The target is a DUF1922 domain-containing protein from a Candidatus Bathyarchaeota archaeon, possibly just one domain of it. The site combines strand, loop and helix surfaces, and the binder is a nanobody of 121 residues. Every structure and outcome here comes from prediction rather than measurement.

Target sequence: MSFMVIQCIKCGKLFLCMKKQKTKRCPYCNALIHVYKARKIGEAETAREAKEIILKSKEAFFKRKQI

Starting nanobody: QVQLVESGGGSVQAGGSLRLSCAASGYTDSILYIAWFRQAPGKGDERVAVIIFIDGATNYADSVKGRFTISQDNAKNTVYLQMNSLKPEDTALYYCASQTLDDLGSDYNNWGQGTQVTVSS

Predicted structure:
Amino acid sequence: MSFMVIQCIKCGKLFLCMKKQKTKRCPYCNALIHVYKARKIGEAETAREAKEIILKSKEAFFKRKQI
Amino acid sequence: QVQLVESGGGSVQAGGSLRLSCAASGYTDSILYIAWFRQAPGKGDERVAVIIFIDGATNYADSVKGRFTISQDNAKNTVYLQMNSLKPEDTALYYCASQTLDDLGSDYNNWGQGTQVTVSS
């Protein structure tokens, strides 16, 4: 099963959906997200890979904020 | 497959506290997040709190913010809802739900049967 990591257009948090999924509620803010409108952060074949994409994206954001 | 069982409901006077438990069993490693919902008579379901397992983030409905706290145990198999400063309008059937990897097409794919909370004046 292929996973996609997308960014919620309402709160900016990253979450998982299925690659061909049309809608998903953001688990963080509970907004209904139309997947085609959301930024695609990455794809993964396994949940471990998808979680790593989320964690690495947060880590990169942290490093850009530090001087 | 994941099964969810709620406990800790009951009757309490306004201003009181209760702690609900949501015990998860089965393929619990597949859980992405667990939320508490409530349903009062004549109203739709309301998500009151969520905990996201990957980062420990929590979120609350405005109606319970500051009064309710969601948490999980060290084993990550039980999620709690601490309810303080309870009001009569908090009276509802409380149930937990999870999202797991087996079915990302739905927002929550495992549901408990619920535990009743009744808050009297």
């Amino acid at each position: 099963m292929s996973f996609m990591v997308i960014q919620c257009i309402k709160c900016g948090k990253l979450f998982l959906c299925m690659k061909k999924q049309k809608t998903k509620r953001c688990p963080y803010c509970n907004a209904l997200i139309h997947v085609y409108k959301a930024r695609k952060i990455g794809e993964a074949e396994t949940a471990r890979e998808a979680k790593e994409i989320i964690l690495k994206s947060k880590e990169a954001f942290f490093k850009r904020k530090q001087i | 497959q994941v099964q969810l069982v709620e406990s800790g409901g009951g009757s309490v006077q306004a201003g009181g506290s209760l702690r609900l438990s949501c015990a998860a069993s089965g393929y619990t490693d597949s859980i992405l997040y667990i939320a508490w919902f409530r349903q009062a008579p004549g109203k739709g379901d309301e998500r009151v709190a969520v905990i996201i397992f990957i980062d420990g983030a929590t979120n609350y409905a405005d109606s319970v913010k500051g009064r309710f706290t969601i948490s999980q145990d060290n084993a990550k198999n039980t999620v709690y809802l601490q309810m303080n400063s309870l009001k009569p309008e908090d009276t509802a059937l409380y149930y937990c739900a999870s999202q797991t990897l087996d079915d990302l097409g739905s927002d929550y794919n495992n549901w408990g049967q619920g535990t009743q909370v009744t808050v009297s004046s």

Numbering runs sequentially along each chain, not by an antibody scheme. At the start, the nanobody's CDR2 lies against target loop residues P27 and Y28 and helix residues K51, I54, L55 and K58. CDR1 touches target L16 and P27, while CDR3 reaches from target F3 and A47 across C17, M18 and Q21 to K24 and R25. Each candidate carries substitutions in the current lead, initially this starting design.

Problem: Which binds more strongly, the current lead or a candidate with L32F and L101Y?

Solution: The lead is predicted to bind more strongly. In CDR1, F32 keeps the contact with target L16 and adds F15. In CDR3, Y101 retains target A47 but trades F3 for L16 and K51, and binder L104 loses target M18. The rings may disturb the fit, though neither can be blamed individually.

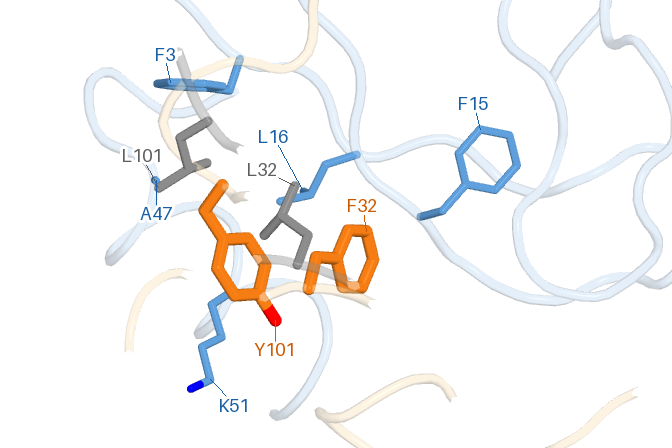
L101Y and L32F near target F3, F15, L16, A47 and K51, with old side chains gray, new ones orange and target residues blue. These views use one predicted model apiece and draw its polar contacts as dashes; only those that persist from model to model count as bonds in the text.

Problem: Does D107E help, hurt or make no difference?

Solution: It hurts predicted binding. D107 in CDR3 hydrogen-bonds to the backbone of target R25, whereas glutamate only rests against that residue. Binder G105 and S106 also lose their backbone bonds to target Q21 and K24. The charge is unchanged, so the extra length probably matters.

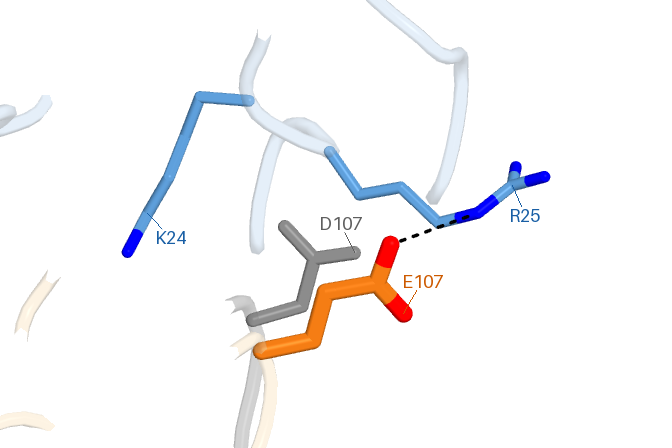
D107E beside target K24 and R25.

Problem: Is a candidate with L32V and I54L worth synthesizing for tighter binding?

Solution: No, it is expected to bind far worse. The shorter V32 hardly reaches target L16. In CDR2, leucine keeps isoleucine's contacts with target K51 and I54 but misses L55. The backbone bonds from binder G105 and S106 disappear too, suggesting that the pair's effects spread to CDR3.

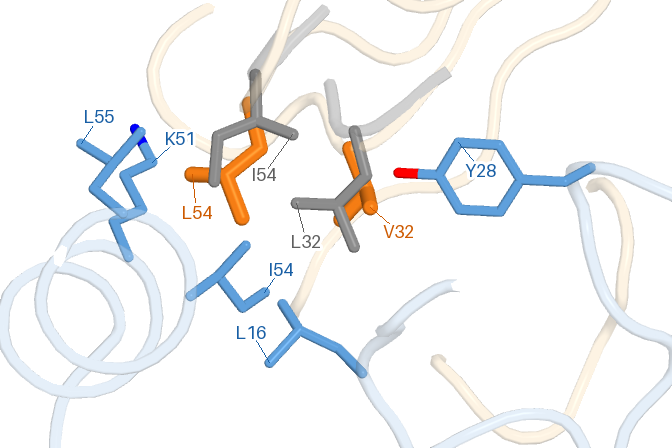
I54L and L32V with target L16, Y28, K51, I54 and L55.

Problem: How does D107W rank against the current lead?

Solution: The lead is predicted to be far stronger. Tryptophan lies against target R25 and N30 and hydrogen-bonds to N30, but the bond to the R25 backbone is gone, as are those from binder G105 and S106. The new contacts apparently cannot compensate.

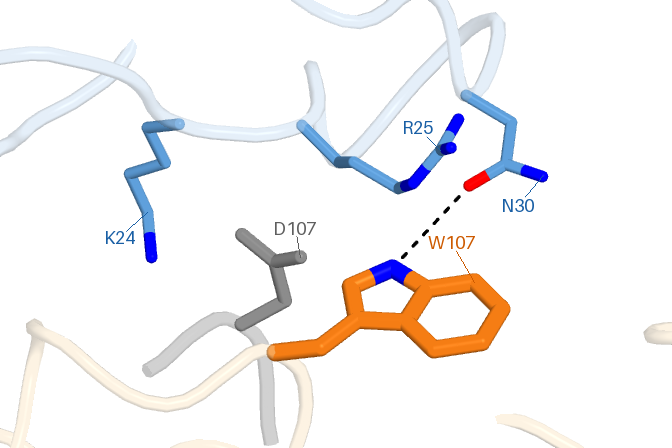
D107W with target K24, R25 and N30.

Problem: How should L32I with L101R be rated?

Solution: The pair hurts predicted binding badly. The original leucines meet target L16 and target F3 and A47, respectively, but this candidate has no reliable pose to compare. Placing a charge against those nonpolar residues could be costly, although the change at 32 may also contribute.

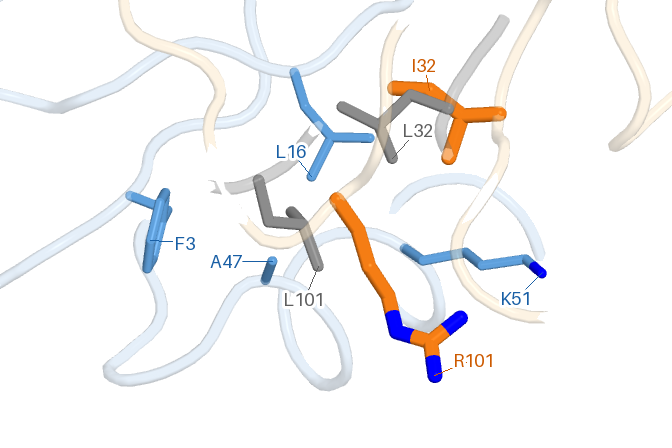
L101R and L32I with target F3, L16, A47 and K51.

Problem: Would L104A be worth making?

Solution: No, it is predicted to bind worse. L104 in CDR3 covers target F3, C17 and M18, and its backbone bonds to Q21 and K24. Alanine retains only the F3 contact and the K24 bond. A methyl group seems too small for this hydrophobic patch.

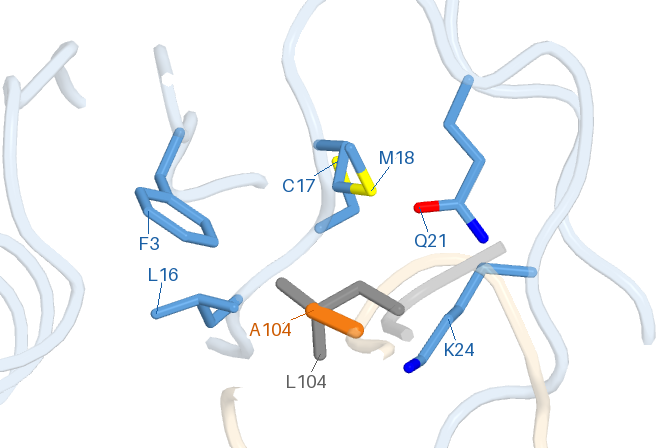
L104A with target F3, L16, C17, M18, Q21 and K24.

Problem: Which is stronger, the current lead or a candidate with L104V and G105Y?

Solution: The candidate appears stronger in the prediction and becomes the lead. V104 contacts target F3, L16 and C17 and keeps the K24 bond, giving up M18 and Q21. Its neighbour Y105 covers both of those while preserving glycine's backbone bond to Q21. Binder D55 also settles against target K58. The gain belongs to the pair.

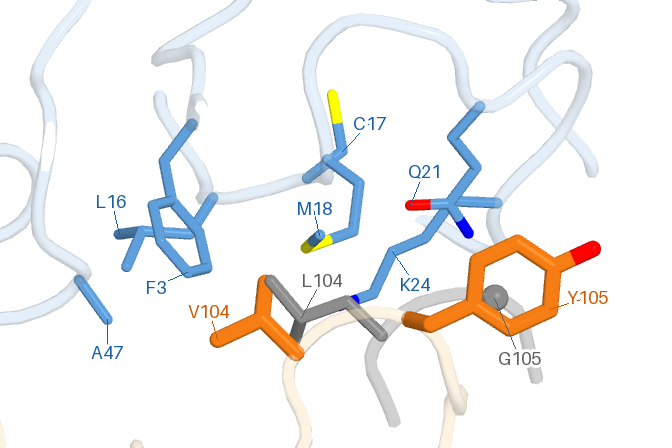
L104V and G105Y with target F3, L16, C17, M18, Q21 and K24.

Problem: Is L32W helpful, harmful or neutral?

Solution: It is predicted to be harmful. In this lead, binder L32 only grazes target L16 and K51. Tryptophan presses against target L16 and I54, and binder V104 gains target M18. These added contacts do not explain the decline.

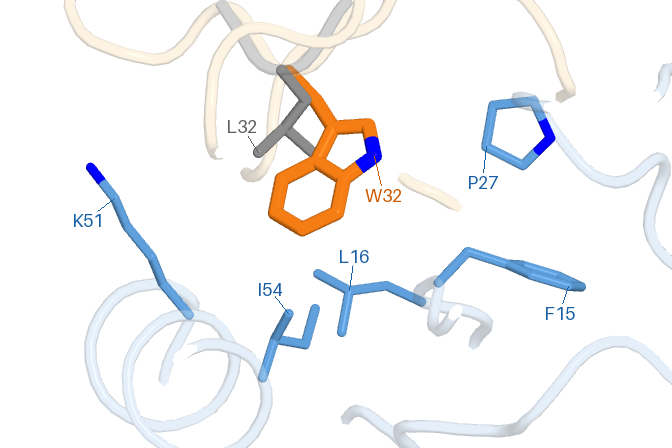
L32W with target F15, L16, P27, K51 and I54.

Problem: Does a candidate with Y33E and I54M merit synthesis?

Solution: No, its predicted binding is far worse, and its placement is uncertain. The lead sets Y33 of CDR1 against target P27 and its own I54 against the target helix. Replacing a ring with a charge, or a branched side chain with a flexible one, could each weaken that fit.

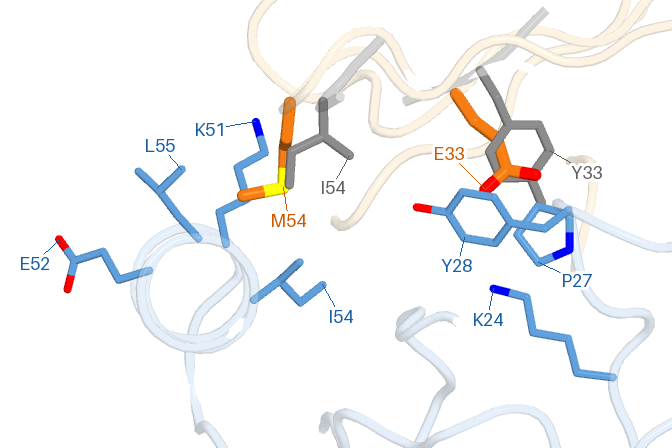
I54M and Y33E with target P27, Y28, K51, I54 and L55.

Problem: Where does V50Y stand relative to the current lead?

Solution: It falls far behind in predicted binding. V50 in CDR2 just brushes target P27 and Y28, and with tyrosine no dependable pose emerges. There may be no room for a ring, since binder R47 and I52 already engage those target residues.

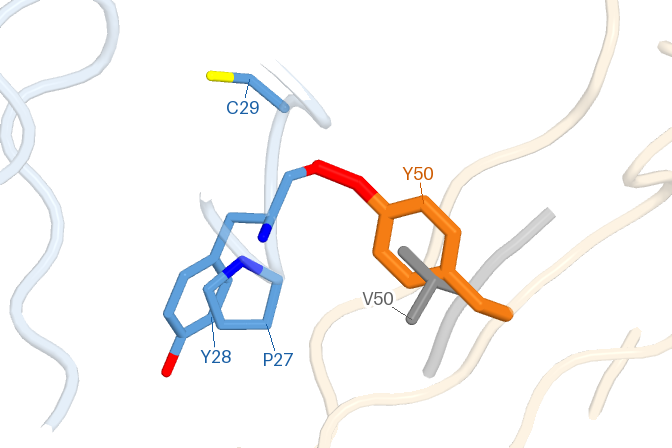
V50Y near target P27, Y28 and C29.

Problem: Does D107G help or hurt, or is it neutral?

Solution: It hurts in the prediction. Glycine gives up both the packing against target R25 and the bond to its backbone, leaving no stable contact. Binder V104 picks up target M18, but that seems insufficient to replace the aspartate.

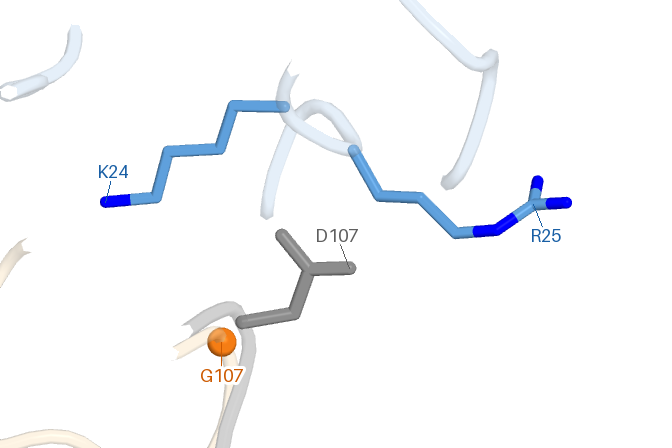
D107G beside target K24 and R25.

Problem: Is Y105S worth synthesizing if the goal is tighter binding?

Solution: Yes, it is predicted to bind better, and it becomes the lead, with V104 retained. Serine loses tyrosine's packing against target M18 and Q21 but keeps the backbone bond to Q21. The ring is therefore dispensable, though the contacts do not show why serine does better.

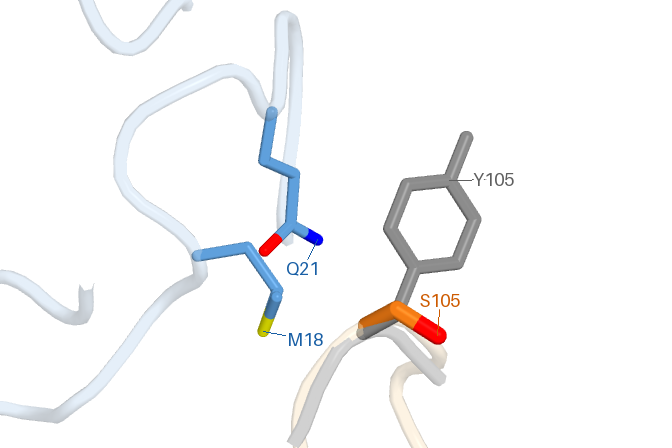
Y105S beside target M18 and Q21.

Problem: Which binds more strongly, D107L or the current lead?

Solution: The lead does, by a wide predicted margin. Leucine is close to aspartate in size and still touches target R25, but its side chain cannot hydrogen-bond to the backbone. Binder V104 also loses target C17. Shape without polarity appears inadequate here.

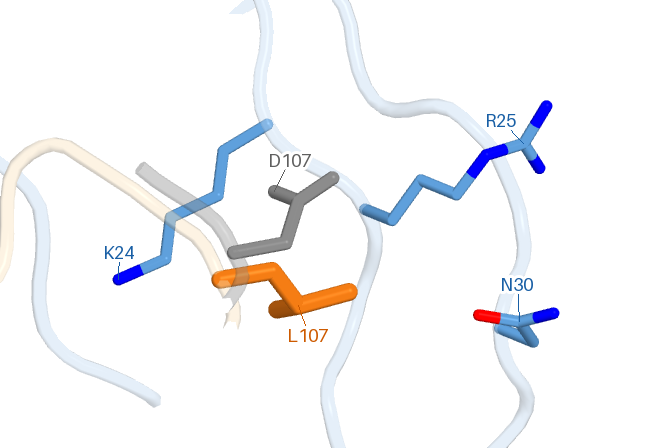
D107L with target K24, R25 and N30.

Problem: How does S106Q rate?

Solution: It is about neutral for predicted binding, so the lead keeps serine. In this design either residue makes only glancing contact with target K24, which probably leaves the longer side chain little to gain or disturb.

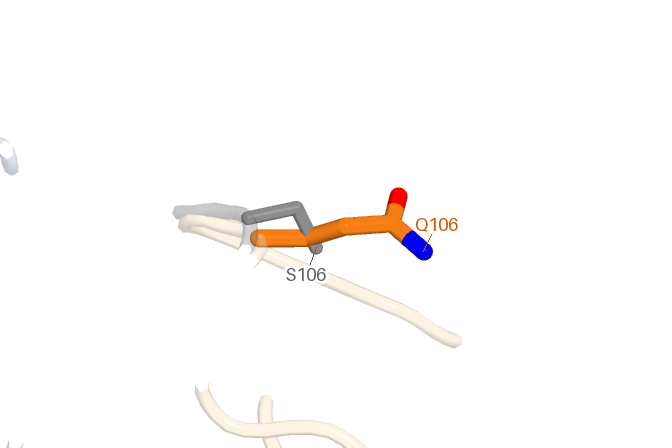
S106Q, with no target residue close enough to be drawn.

Problem: Should a candidate with I54K and S106D be made?

Solution: No, it is expected to bind far worse, and no convincing pose is found. Lysine replaces a hydrophobic contact with target K51, I54 and L55 and may be repelled by the helix's own lysines. Aspartate adds a charge at a marginal contact with target K24, and its share of the loss is unknown.

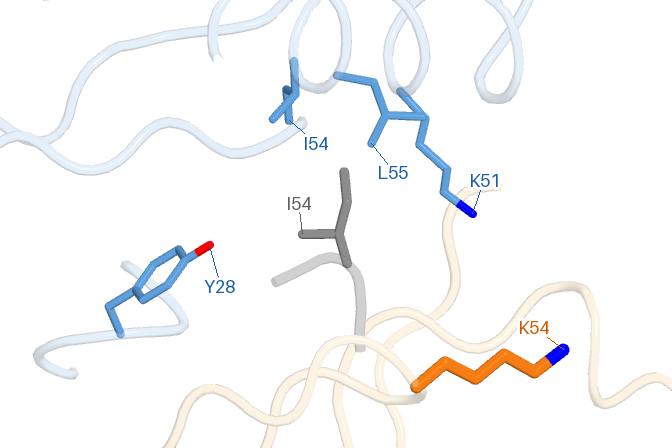
I54K, with the variant laid onto the earlier design's pose, near target Y28, K51, I54 and L55.

Problem: How does F53M with V104L rank against the current lead?

Solution: The lead is predicted to be much stronger. Neither residue at CDR2 position 53 holds a contact with the target. L104 keeps valine's contacts and adds target L16 and a backbone bond to Q21, but binder S105 loses its Q21 bond and binder L101 loses target R48. F53 might support its loop's shape, but this pair cannot separate that from the effect of leucine.

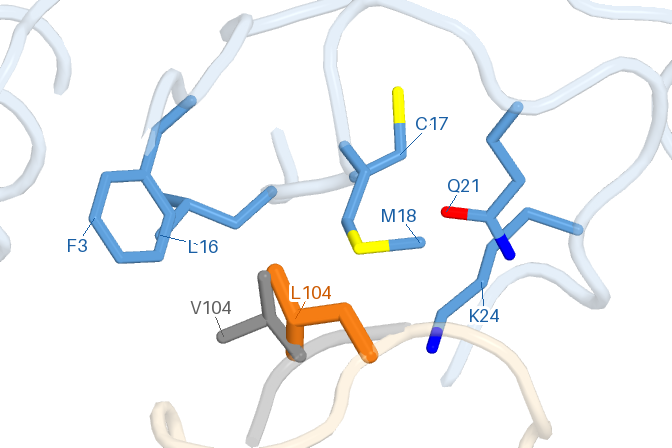
V104L with target F3, L16, C17, M18, Q21 and K24.

Problem: Is Y33R a help, a hindrance or neither?

Solution: It is a large hindrance to predicted binding, leaving no trustworthy pose. Tyrosine offers target P27 a flat ring, a common partner for proline. Arginine, like the glutamate tried earlier in a pair, is flexible and charged, so losing the ring is a plausible shared cause.

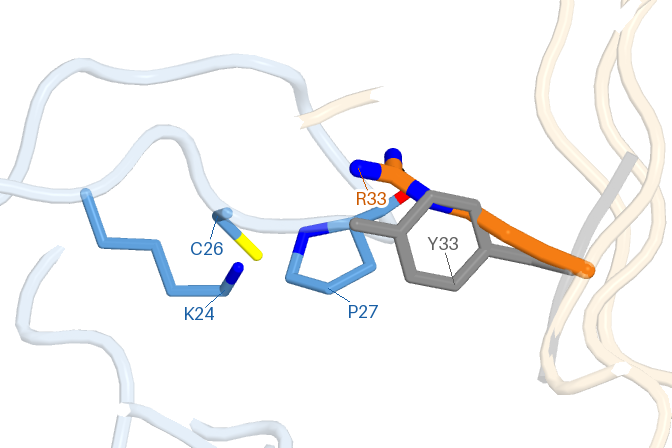
Y33R near target K24, C26 and P27.

Problem: Is N59D with S105N worth synthesizing?

Solution: No, predicted binding is worse. N59 in CDR2 lies against target Y28 and hydrogen-bonds to its backbone, while aspartate, lacking the amide donor, only skims Y28 and C29. N105 keeps the bond to target Q21 and adds M18. The loss at 59 is the likelier cause, but it is not isolated.

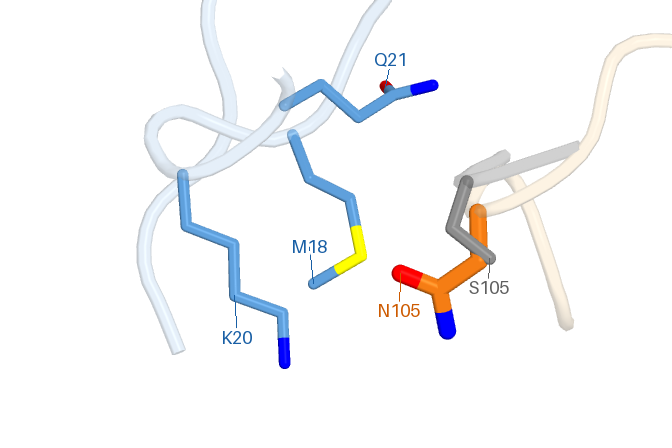
S105N with target M18, K20 and Q21.

Problem: Which is the stronger binder, V104H or the current lead?

Solution: The lead is far stronger in the prediction. Histidine keeps target F3 and M18 and adds L16, but loses C17 and the backbone bond to K24. Binder Q99 and S105 also lose their bonds to target K24 and Q21. A polar ring seems a poor fit for this patch.

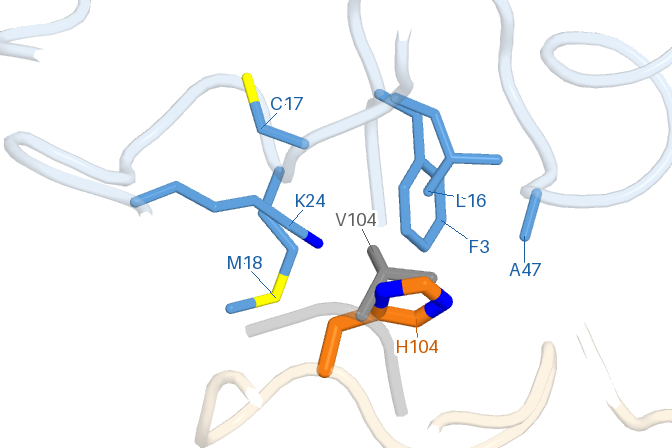
V104H with target F3, L16, C17, M18 and K24.

The best design overall carries L104V and G105S. It is predicted to bind far better than the start, with a confidently modelled interface.

Final nanobody: QVQLVESGGGSVQAGGSLRLSCAASGYTDSILYIAWFRQAPGKGDERVAVIIFIDGATNYADSVKGRFTISQDNAKNTVYLQMNSLKPEDTALYYCASQTLDDVSSDYNNWGQGTQVTVSS

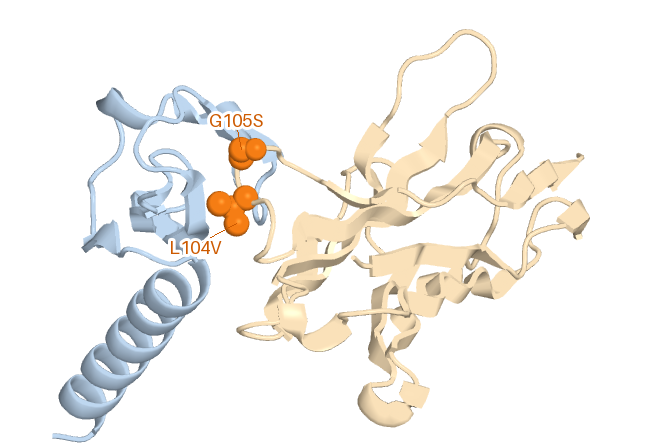
The whole final complex, with the target pale blue, the binder pale orange and side chains that differ from the start as orange spheres.

For this target, the predictions favor a CDR3 that combines compact hydrophobic packing with backbone hydrogen bonds. Binder V104 covers target F3, C17 and M18 and bonds to K24, and the small S105 bonds to Q21. Aspartate at 107, bonded to the target R25 backbone, outperforms every replacement tried. Binder Q99 also bonds to target K24, L101 meets target A47, R48 and K51, and position 106 tolerates glutamine.

Around target P27 and Y28, the models favor keeping the binder's aromatic Y33 and hydrogen-bonding N59. They also retain I52, A57, framework R47 and D55, which forms a salt bridge with target K58, though none of these is varied. Against the target helix they favor isoleucine at binder position 54, with the caveat that its alternatives all come in pairs.

The predictions argue against tryptophan at binder position 32, charge at 33, tyrosine at 50, and alanine or histidine at 104. Extra contacts alone are a poor guide here, and preserving the hydrogen bonds along target Q21, K24 and R25 appears to matter more than adding bulk.